User: How does a nanobody grip a site where hydrophobic side chains sit among charges of both signs? The target is a DUF4262 domain-containing protein from Actinomycetes.

Target sequence: MTEVIAYALRVLESSRICRCVICHDYGDRDEYDAGDQGVIGNVKEFGSSVTGVAADEKGPGWSYTIGRWHSRGEPELAMFGLDLRVMQSCLNILGERDGLADGQSHDDVVKGYPLRLRTVEPAWFRAFFGQAMWFYRQPPIPVLQVVWPDREGAFPWDTGSLAQPHLWRAPADHVPGVWTQDV

Starting nanobody: QVQLVESGGGLVQAGDSLTLSCAASGRIPSKWIMGWFRQHPGKEREFVASILLIRSQPYYADSVKGRFTISRDDVKNMVYLQMNSLKPEDTAVYYCAAGRLSFGGDDASEWDYWGQGTQVTVSS

In silico complex, binder last:
Amino acid sequence: MTEVIAYALRVLESSRICRCVICHDYGDRDEYDAGDQGVIGNVKEFGSSVTGVAADEKGPGWSYTIGRWHSRGEPELAMFGLDLRVMQSCLNILGERDGLADGQSHDDVVKGYPLRLRTVEPAWFRAFFGQAMWFYRQPPIPVLQVVWPDREGAFPWDTGSLAQPHLWRAPADHVPGVWTQDV
Amino acid sequence: QVQLVESGGGLVQAGDSLTLSCAASGRIPSKWIMGWFRQHPGKEREFVASILLIRSQPYYADSVKGRFTISRDDVKNMVYLQMNSLKPEDTAVYYCAAGRLSFGGDDASEWDYWGQGTQVTVSS
Repeated sequence: MTEVIAYALRVLESSRICRCVICHDYGDRDEYDAGDQGVIGNVKEFGSSVTGVAADEKGPGWSYTIGRWHSRGEPELAMFGLDLRVMQSCLNILGERDGLADGQSHDDVVKGYPLRLRTVEPAWFRAFFGQAMWFYRQPPIPVLQVVWPDREGAFPWDTGSLAQPHLWRAPADHVPGVWTQDV
Repeated sequence: QVQLVESGGGLVQAGDSLTLSCAASGRIPSKWIMGWFRQHPGKEREFVASILLIRSQPYYADSVKGRFTISRDDVKNMVYLQMNSLKPEDTAVYYCAAGRLSFGGDDASEWDYWGQGTQVTVSS
């Protein structure tokens, strides 16, 4: 009981204290490249930035937010396996919302298709969110995966589809595939 | 219920610049997308550029990237397409469009509202 309360208080204090590159000067601000400056600028102007990772020979692309935790104390959002333009638009629309949580369904983002939010197991943070790691300089922060249905309206927990990774599962329980084959 | 009216088309020389405007009647929800398609003679409409209204986030077809800039004026309820370094291949009827985000954003059939079009002709 006491250890659980102490841990919860440490988590609340940690989430209260942001030590990202905006909040803290790590002495390397003169080393930031144009991409780093773009992320910082977007976080300052809009409260968050959306980063995309293009598809390559290892797999399809993904996109995620940086700065929602800094600006609003809300989880970052991540989306996988679609065109970067579509994913960035979804994340920008959802990113204006507060109170986003695991299990929510949002049917007013993409015409004709609900999106579902699922907590990303923290152990995946290093695998997919490198620029968020750079920005926050701290242990993993909360992330929600924005999960999309196929053209028939079915979600990957029903179909087993690996068109997007199943990051709500721990790495030890993951389904091997293009996203997670060597994890 | 939303009406879109394009303006600013015309005849120009290769290398010239031209700005198209799209005026929207009524308020367009902030989570909508506005954009431009163009139709070459005898062809289907093709995607040119779009802008997500929430953050004025632009997107461009590869054929116009670096030459065209889409922007908006929320107060005037206007969207603009700045076209620089025009080529004869840019000759087309340009249409303003609006709609909710869809998975098939380059597909003209996924867009809900359309203007009547404005002709752009680029002579060599």

Expert: It has to cover nonpolar surface while giving partners to the polar groups it buries. Every structure and outcome here is computed from modelled interfaces, not measured. Numbering runs sequentially along each chain, not by an antibody scheme, and mutated positions are always the binder's.

User: What is expected from R to L at position 55 with R to Q at position 100?

Expert: Binding is likely far weaker than at the start. The binder's R55, in CDR2, lies against target F46, hydrogen-bonds to S48 and forms a salt bridge with E96, while its R100, in CDR3, rests on target K111. Leucine cannot make those polar bonds, but the candidate has no reliable modelled placement, so the cause is uncertain. The starting design stays.

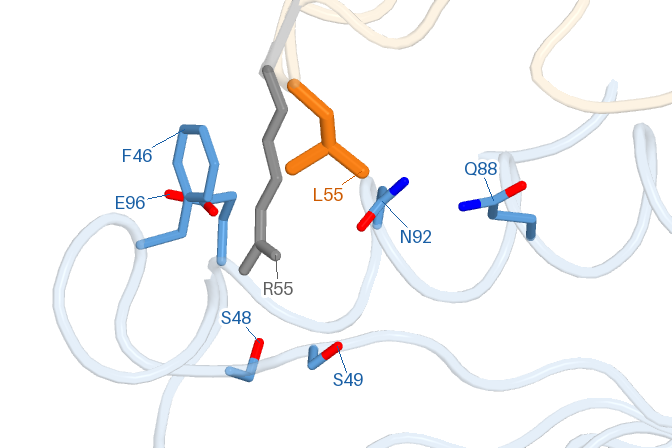
R to L at position 55, overlaid on the earlier pose near target F46, S48 and E96, with the old side chain gray, the new orange and target residues blue. These views use one predicted model apiece and draw its polar contacts as dashes; the description keeps to bonds found in a majority of the models.

User: Is G to L at position 105 predicted to bind more strongly?

Expert: Yes, it appears to. Glycine in this CDR3 position only grazes target R85, whereas leucine lies against both R85 and V86, probably burying more of that helix. The mutation is carried forward.

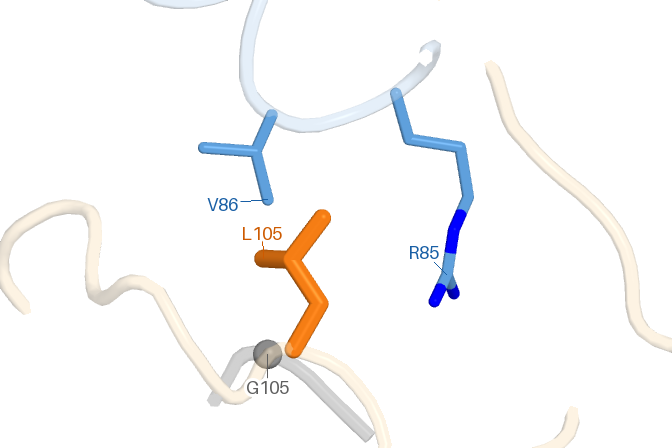
G to L at position 105, beside target R85 and V86.

User: Does K to N at position 31 with R to Q at position 100 improve binding?

Expert: Yes, it is a predicted improvement, and both are kept. In CDR1, the binder's N31 still touches target I93 and bonds to the backbone of D108. It gives up a salt bridge to target D108 but removes a positive charge near target R97. Binder Q100 still meets target K111. Less repulsion may explain the gain, though neither mutation can be credited alone.

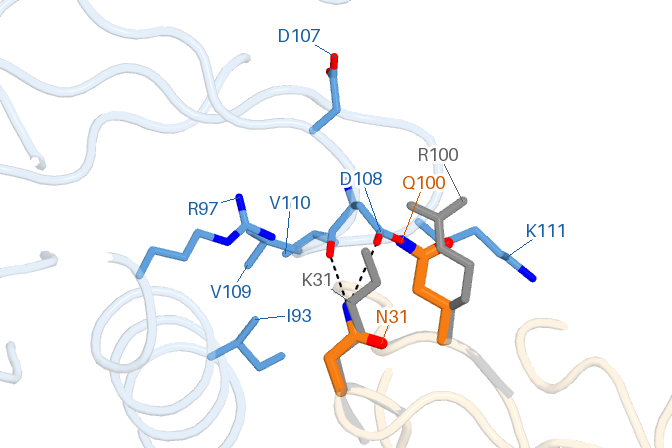
K to N at position 31 and R to Q at position 100, near target I93, R97, D108 and K111.

User: Suppose I claim that I to V at position 54 with Y to L at position 59 beats the best design so far. Do you agree?

Expert: I disagree; it is predicted to bind worse. The shorter valine keeps target N92 and E96 but loses I93, while leucine touches target R85 as tyrosine does. Lost hydrophobic contact is a plausible cause, but either mutation could contribute.

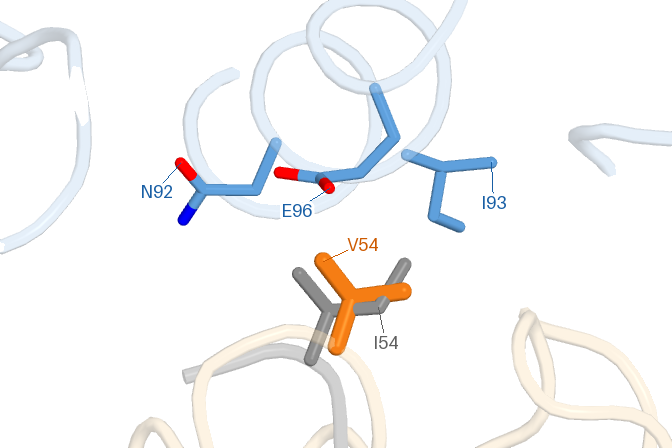
I to V at position 54, beside target N92, I93 and E96.

User: What is the outlook for L to G at position 52 with F to R at position 103?

Expert: Binding is likely to be greatly impaired. Glycine abandons leucine's contacts with target S89 and I93. The binder's F103 occupies a hydrophobic patch of target L82, V86, V110 and Y113. Arginine keeps only Y113 of these, reaches target W148 and the backbone of P149, and brings its charge near target R151. Both mutations plausibly cost nonpolar packing.

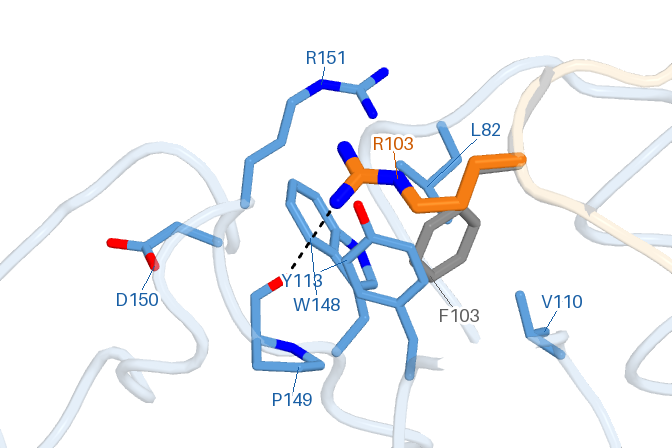
F to R at position 103, among target L82, V110, Y113, W148 and R151.

User: Is I to H at position 54 with E to W at position 110 predicted to bind more tightly?

Expert: No, it appears to bind far more weakly. Histidine retains target E96 but loses N92 and I93. Tryptophan only brushes target K111 and Y113, and the backbone hydrogen bond from binder E110 to target K111 disappears. Both new side chains are larger, yet engage the target less.

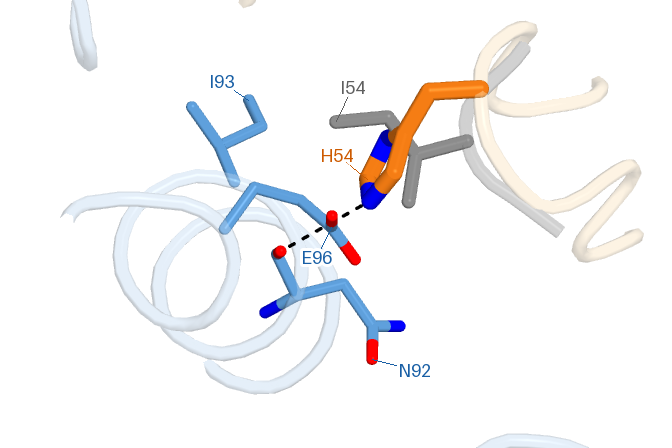
I to H at position 54, beside target N92, I93 and E96.

User: Is L to H at position 52 with Q to H at position 100 an improvement?

Expert: No, it is a large predicted regression. Binder H52 still meets target S89 and I93, and binder H100 extends from target K111 across D108, V109 and V110, although binder I54 loses target N92. The contacts hardly explain so large a drop; burying a polar ring against target I93 may be costly.

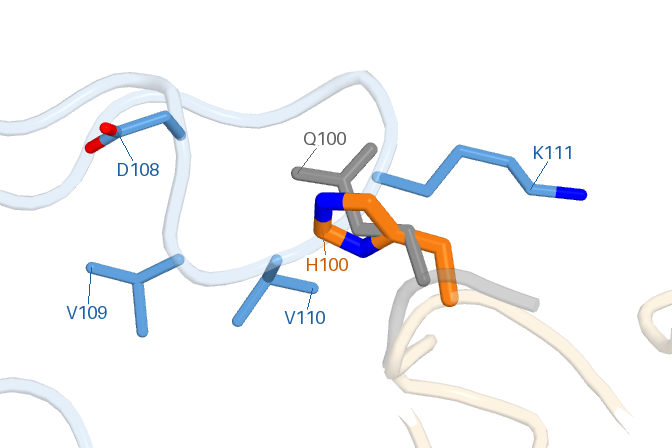
Q to H at position 100, along target D108 through K111.

User: Agree or disagree: L to I at position 52 makes a better binder.

Expert: Disagree; modelled binding is worse. Isoleucine touches the same target residues, S89 and I93, but binder I54 again loses target N92. Branching closer to the backbone may disturb the fit of CDR2.

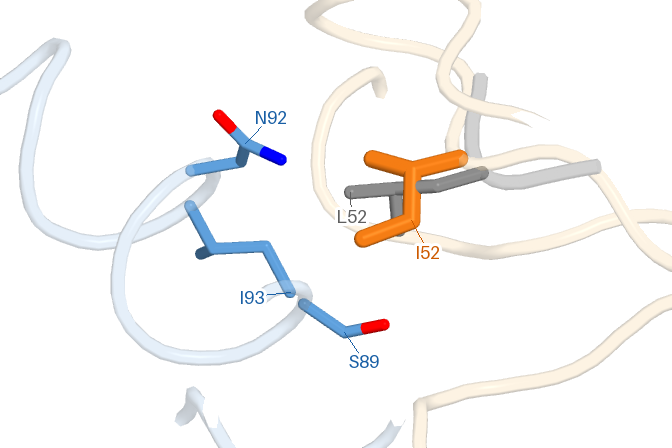
L to I at position 52, beside target S89, N92 and I93.

User: How should R to I at position 55 with D to F at position 112 fare?

Expert: It likely binds far worse than the best design so far. Isoleucine leaves target F46 and S48 for N92 and E96, and binder I54 loses target N92 and I93. Phenylalanine forfeits the salt bridge from binder D112 to target K111 and finds no lasting contact. Two polar attachments vanish together, so their costs cannot be separated.

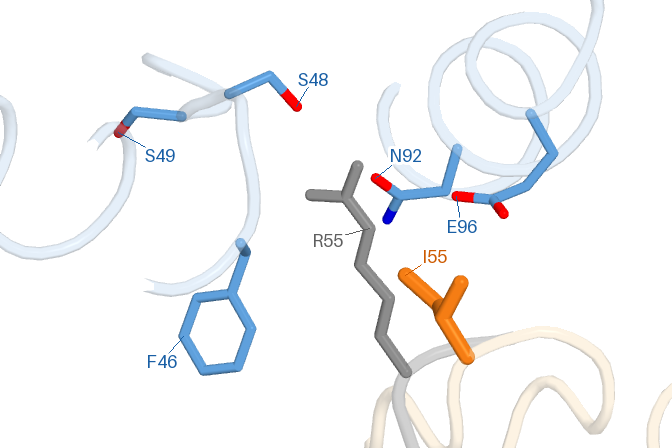
R to I at position 55, near target F46, S48, N92 and E96.

User: Is stronger binding predicted for Y to R at position 59?

Expert: No, it appears weaker. Arginine touches target R85 as tyrosine does, but sets two positive charges side by side. Binder L105 and D106 lose their packing and salt bridge, respectively, with that residue. New hydrogen bonds from binder Q57 to target S89 and N92 apparently do not compensate.

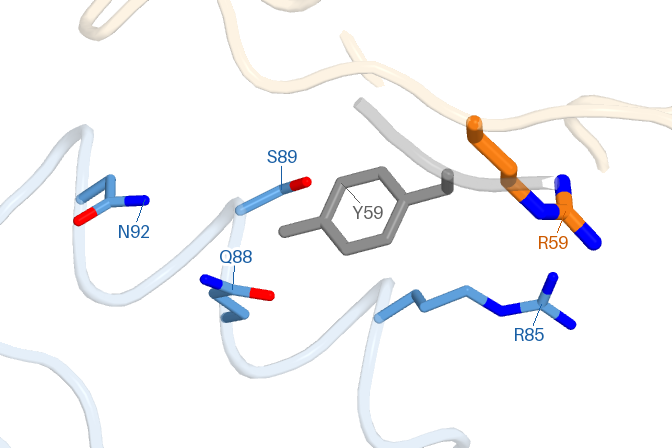
Y to R at position 59, near target R85, S89 and N92.

User: Does S to W at position 102 represent an improvement?

Expert: No, the prediction is a regression. Serine just skims target V86, V110 and K111, while tryptophan settles against K111 and Y113. Binder R55 gains a hydrogen bond to target N92, but binder L101 loses target I93, suggesting that the bulky ring shifts its neighbour.

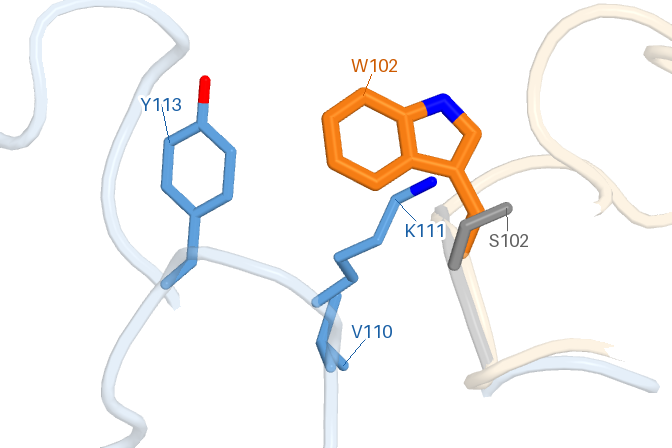
S to W at position 102, beside target V110, K111 and Y113.

User: My claim is that R to E at position 55 binds better. Do you agree?

Expert: No, it is predicted to bind far worse. Glutamate loses arginine's contact with target F46 and its hydrogen bonds to S48, lying instead on target N92 near the negative E96. Binder I54 also loses target N92. Lost bonds and charge repulsion probably both matter.

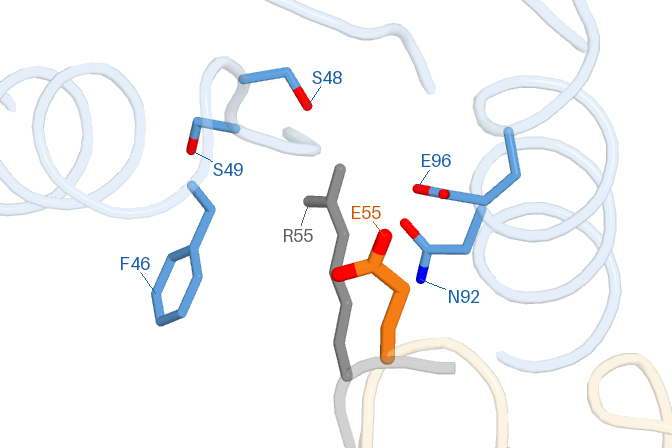
R to E at position 55, near target F46, S48, N92 and E96.

User: What is expected from Y to H at position 59 with D to E at position 106?

Expert: Binding is likely improved, and this becomes the best design so far. Histidine stays against target R85 and adds a hydrogen bond to S89, one that tyrosine makes in the starting design but has since lost. The longer glutamate keeps the salt bridge to target R85 and also lies against it, while the backbone of binder Y60 gains a bond to the same arginine. The pair seems to enclose it better, and shares the credit.

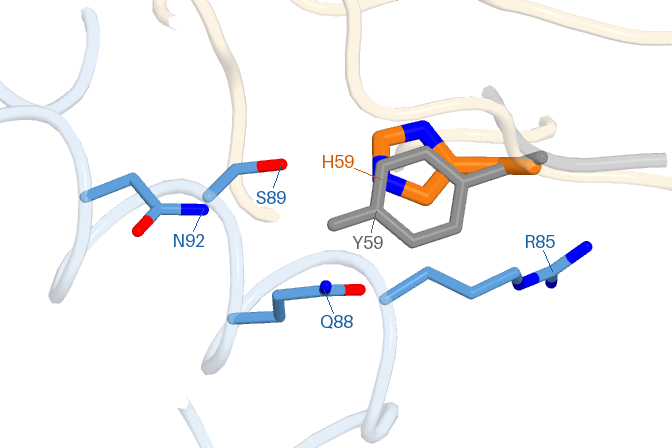
Y to H at position 59, near target R85 and S89.

User: Is L to R at position 101 with S to R at position 102 predicted to strengthen binding?

Expert: No, binding appears far weaker. The binder's L101 rests on target S89, C90 and I93 and pairs backbone to backbone with K111, while its S102 makes only glancing contact. The candidate cannot be placed with confidence, so its contacts are unknown. Two positive charges probably suit this partly hydrophobic surface beside a lysine poorly.

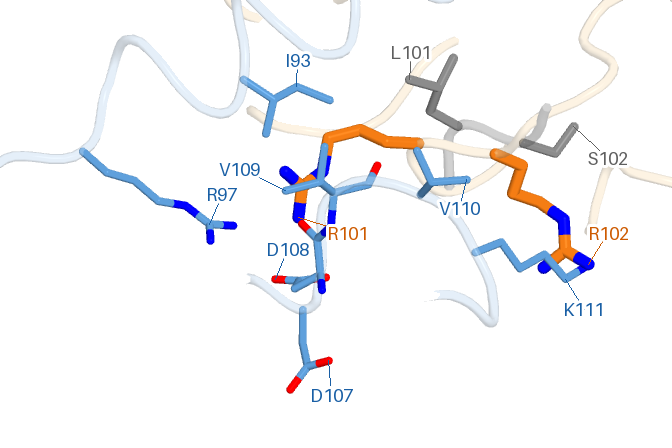
L to R at position 101 and S to R at position 102, overlaid on the earlier pose near target I93, V110 and K111.

User: Does H to Q at position 59 with Q to F at position 100 improve binding?

Expert: No, it is a computed step back. Glutamine preserves the contacts with target R85 and S89 and adds a bond to the R85 backbone. Phenylalanine spreads over target D108 through K111 but sacrifices a hydrogen bond to D108. Binder R55 gains a salt bridge to target E96, yet binder N31 and I54 lose target I93 and N92, respectively. Those losses may outweigh the gains.

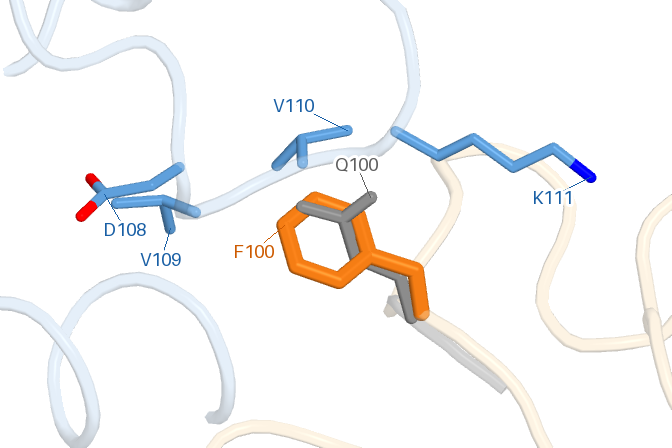
Q to F at position 100, along target D108 through K111.

User: Agree or disagree: R to I at position 55 with L to I at position 105 beats the best design so far.

Expert: Disagree; expected binding is far worse. Binder I55 again trades target F46 and S48 for N92 and E96, and binder I105 moves from target R85 to V86. Despite some new CDR3 contacts, binder H59 and Y60 lose their hydrogen bonds to the target. The result fits the other replacements at position 55, though this pair does not isolate that mutation.

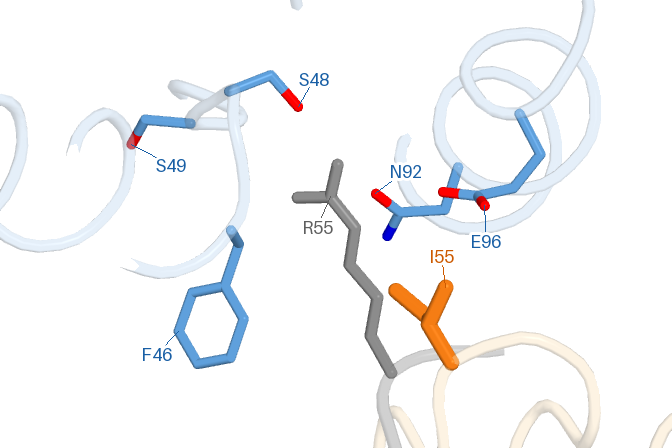
R to I at position 55, near target F46, S48, N92 and E96.

User: What is the expected outcome of L to T at position 52?

Expert: Binding is likely much impaired. The smaller, more polar threonine scarcely reaches target S89 and loses I93, and binder Q100 loses its bond to target D108. Contacts gained elsewhere with target N92 and V86 do not seem to replace leucine's cover of the helix.

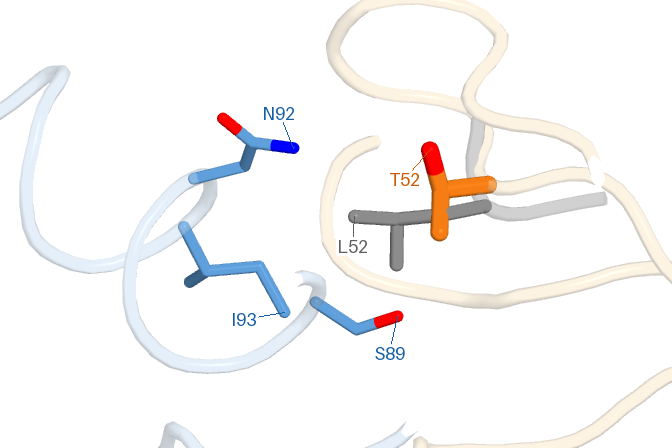
L to T at position 52, beside target S89, N92 and I93.

User: Which design comes out best overall?

Expert: It combines K to N at position 31, Y to H at position 59, R to Q at position 100, G to L at position 105 and D to E at position 106. It is predicted to bind far better than the start, with a confidently modelled interface.

Final sequence: QVQLVESGGGLVQAGDSLTLSCAASGRIPSNWIMGWFRQHPGKEREFVASILLIRSQPHYADSVKGRFTISRDDVKNMVYLQMNSLKPEDTAVYYCAAGQLSFGLEDASEWDYWGQGTQVTVSS

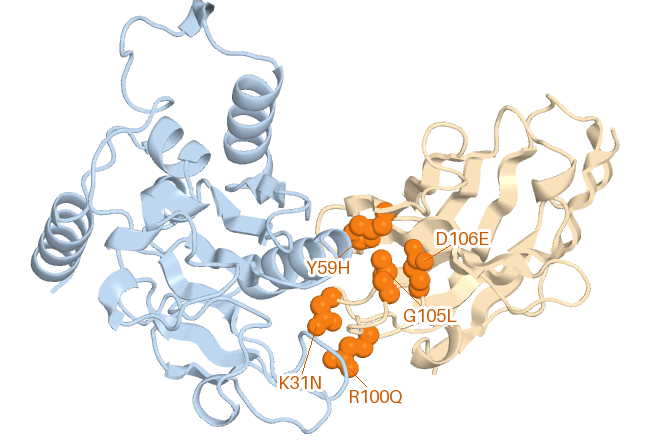
The final complex, with the target pale blue, the binder pale orange and side chains that differ from the start as orange spheres.

User: What does this target want from a binder?

Expert: The predictions favor a hydrophobic centre, with binder L52, I54 and L101 on the target helix around I93, and binder F103 against target L82, V110, Y113 and W148. Shape matters at position 52, where even isoleucine fares worse.

Around that centre, they favor matched polar partners. Binder R55 bonds to target F46 and S48, and every candidate replacing it fares far worse. Binder H59, L105 and E106 surround target R85 with packing and a negative charge, while binder E110 and D112 hold target K111 through a backbone bond and a salt bridge. The binder's neutral N31 and Q100, favored as a pair, hydrogen-bond to target D108.

The predictions disfavor like charges near target R85 or E96, small or polar replacements in the centre, and bulky rings that add contact while existing contacts slip away.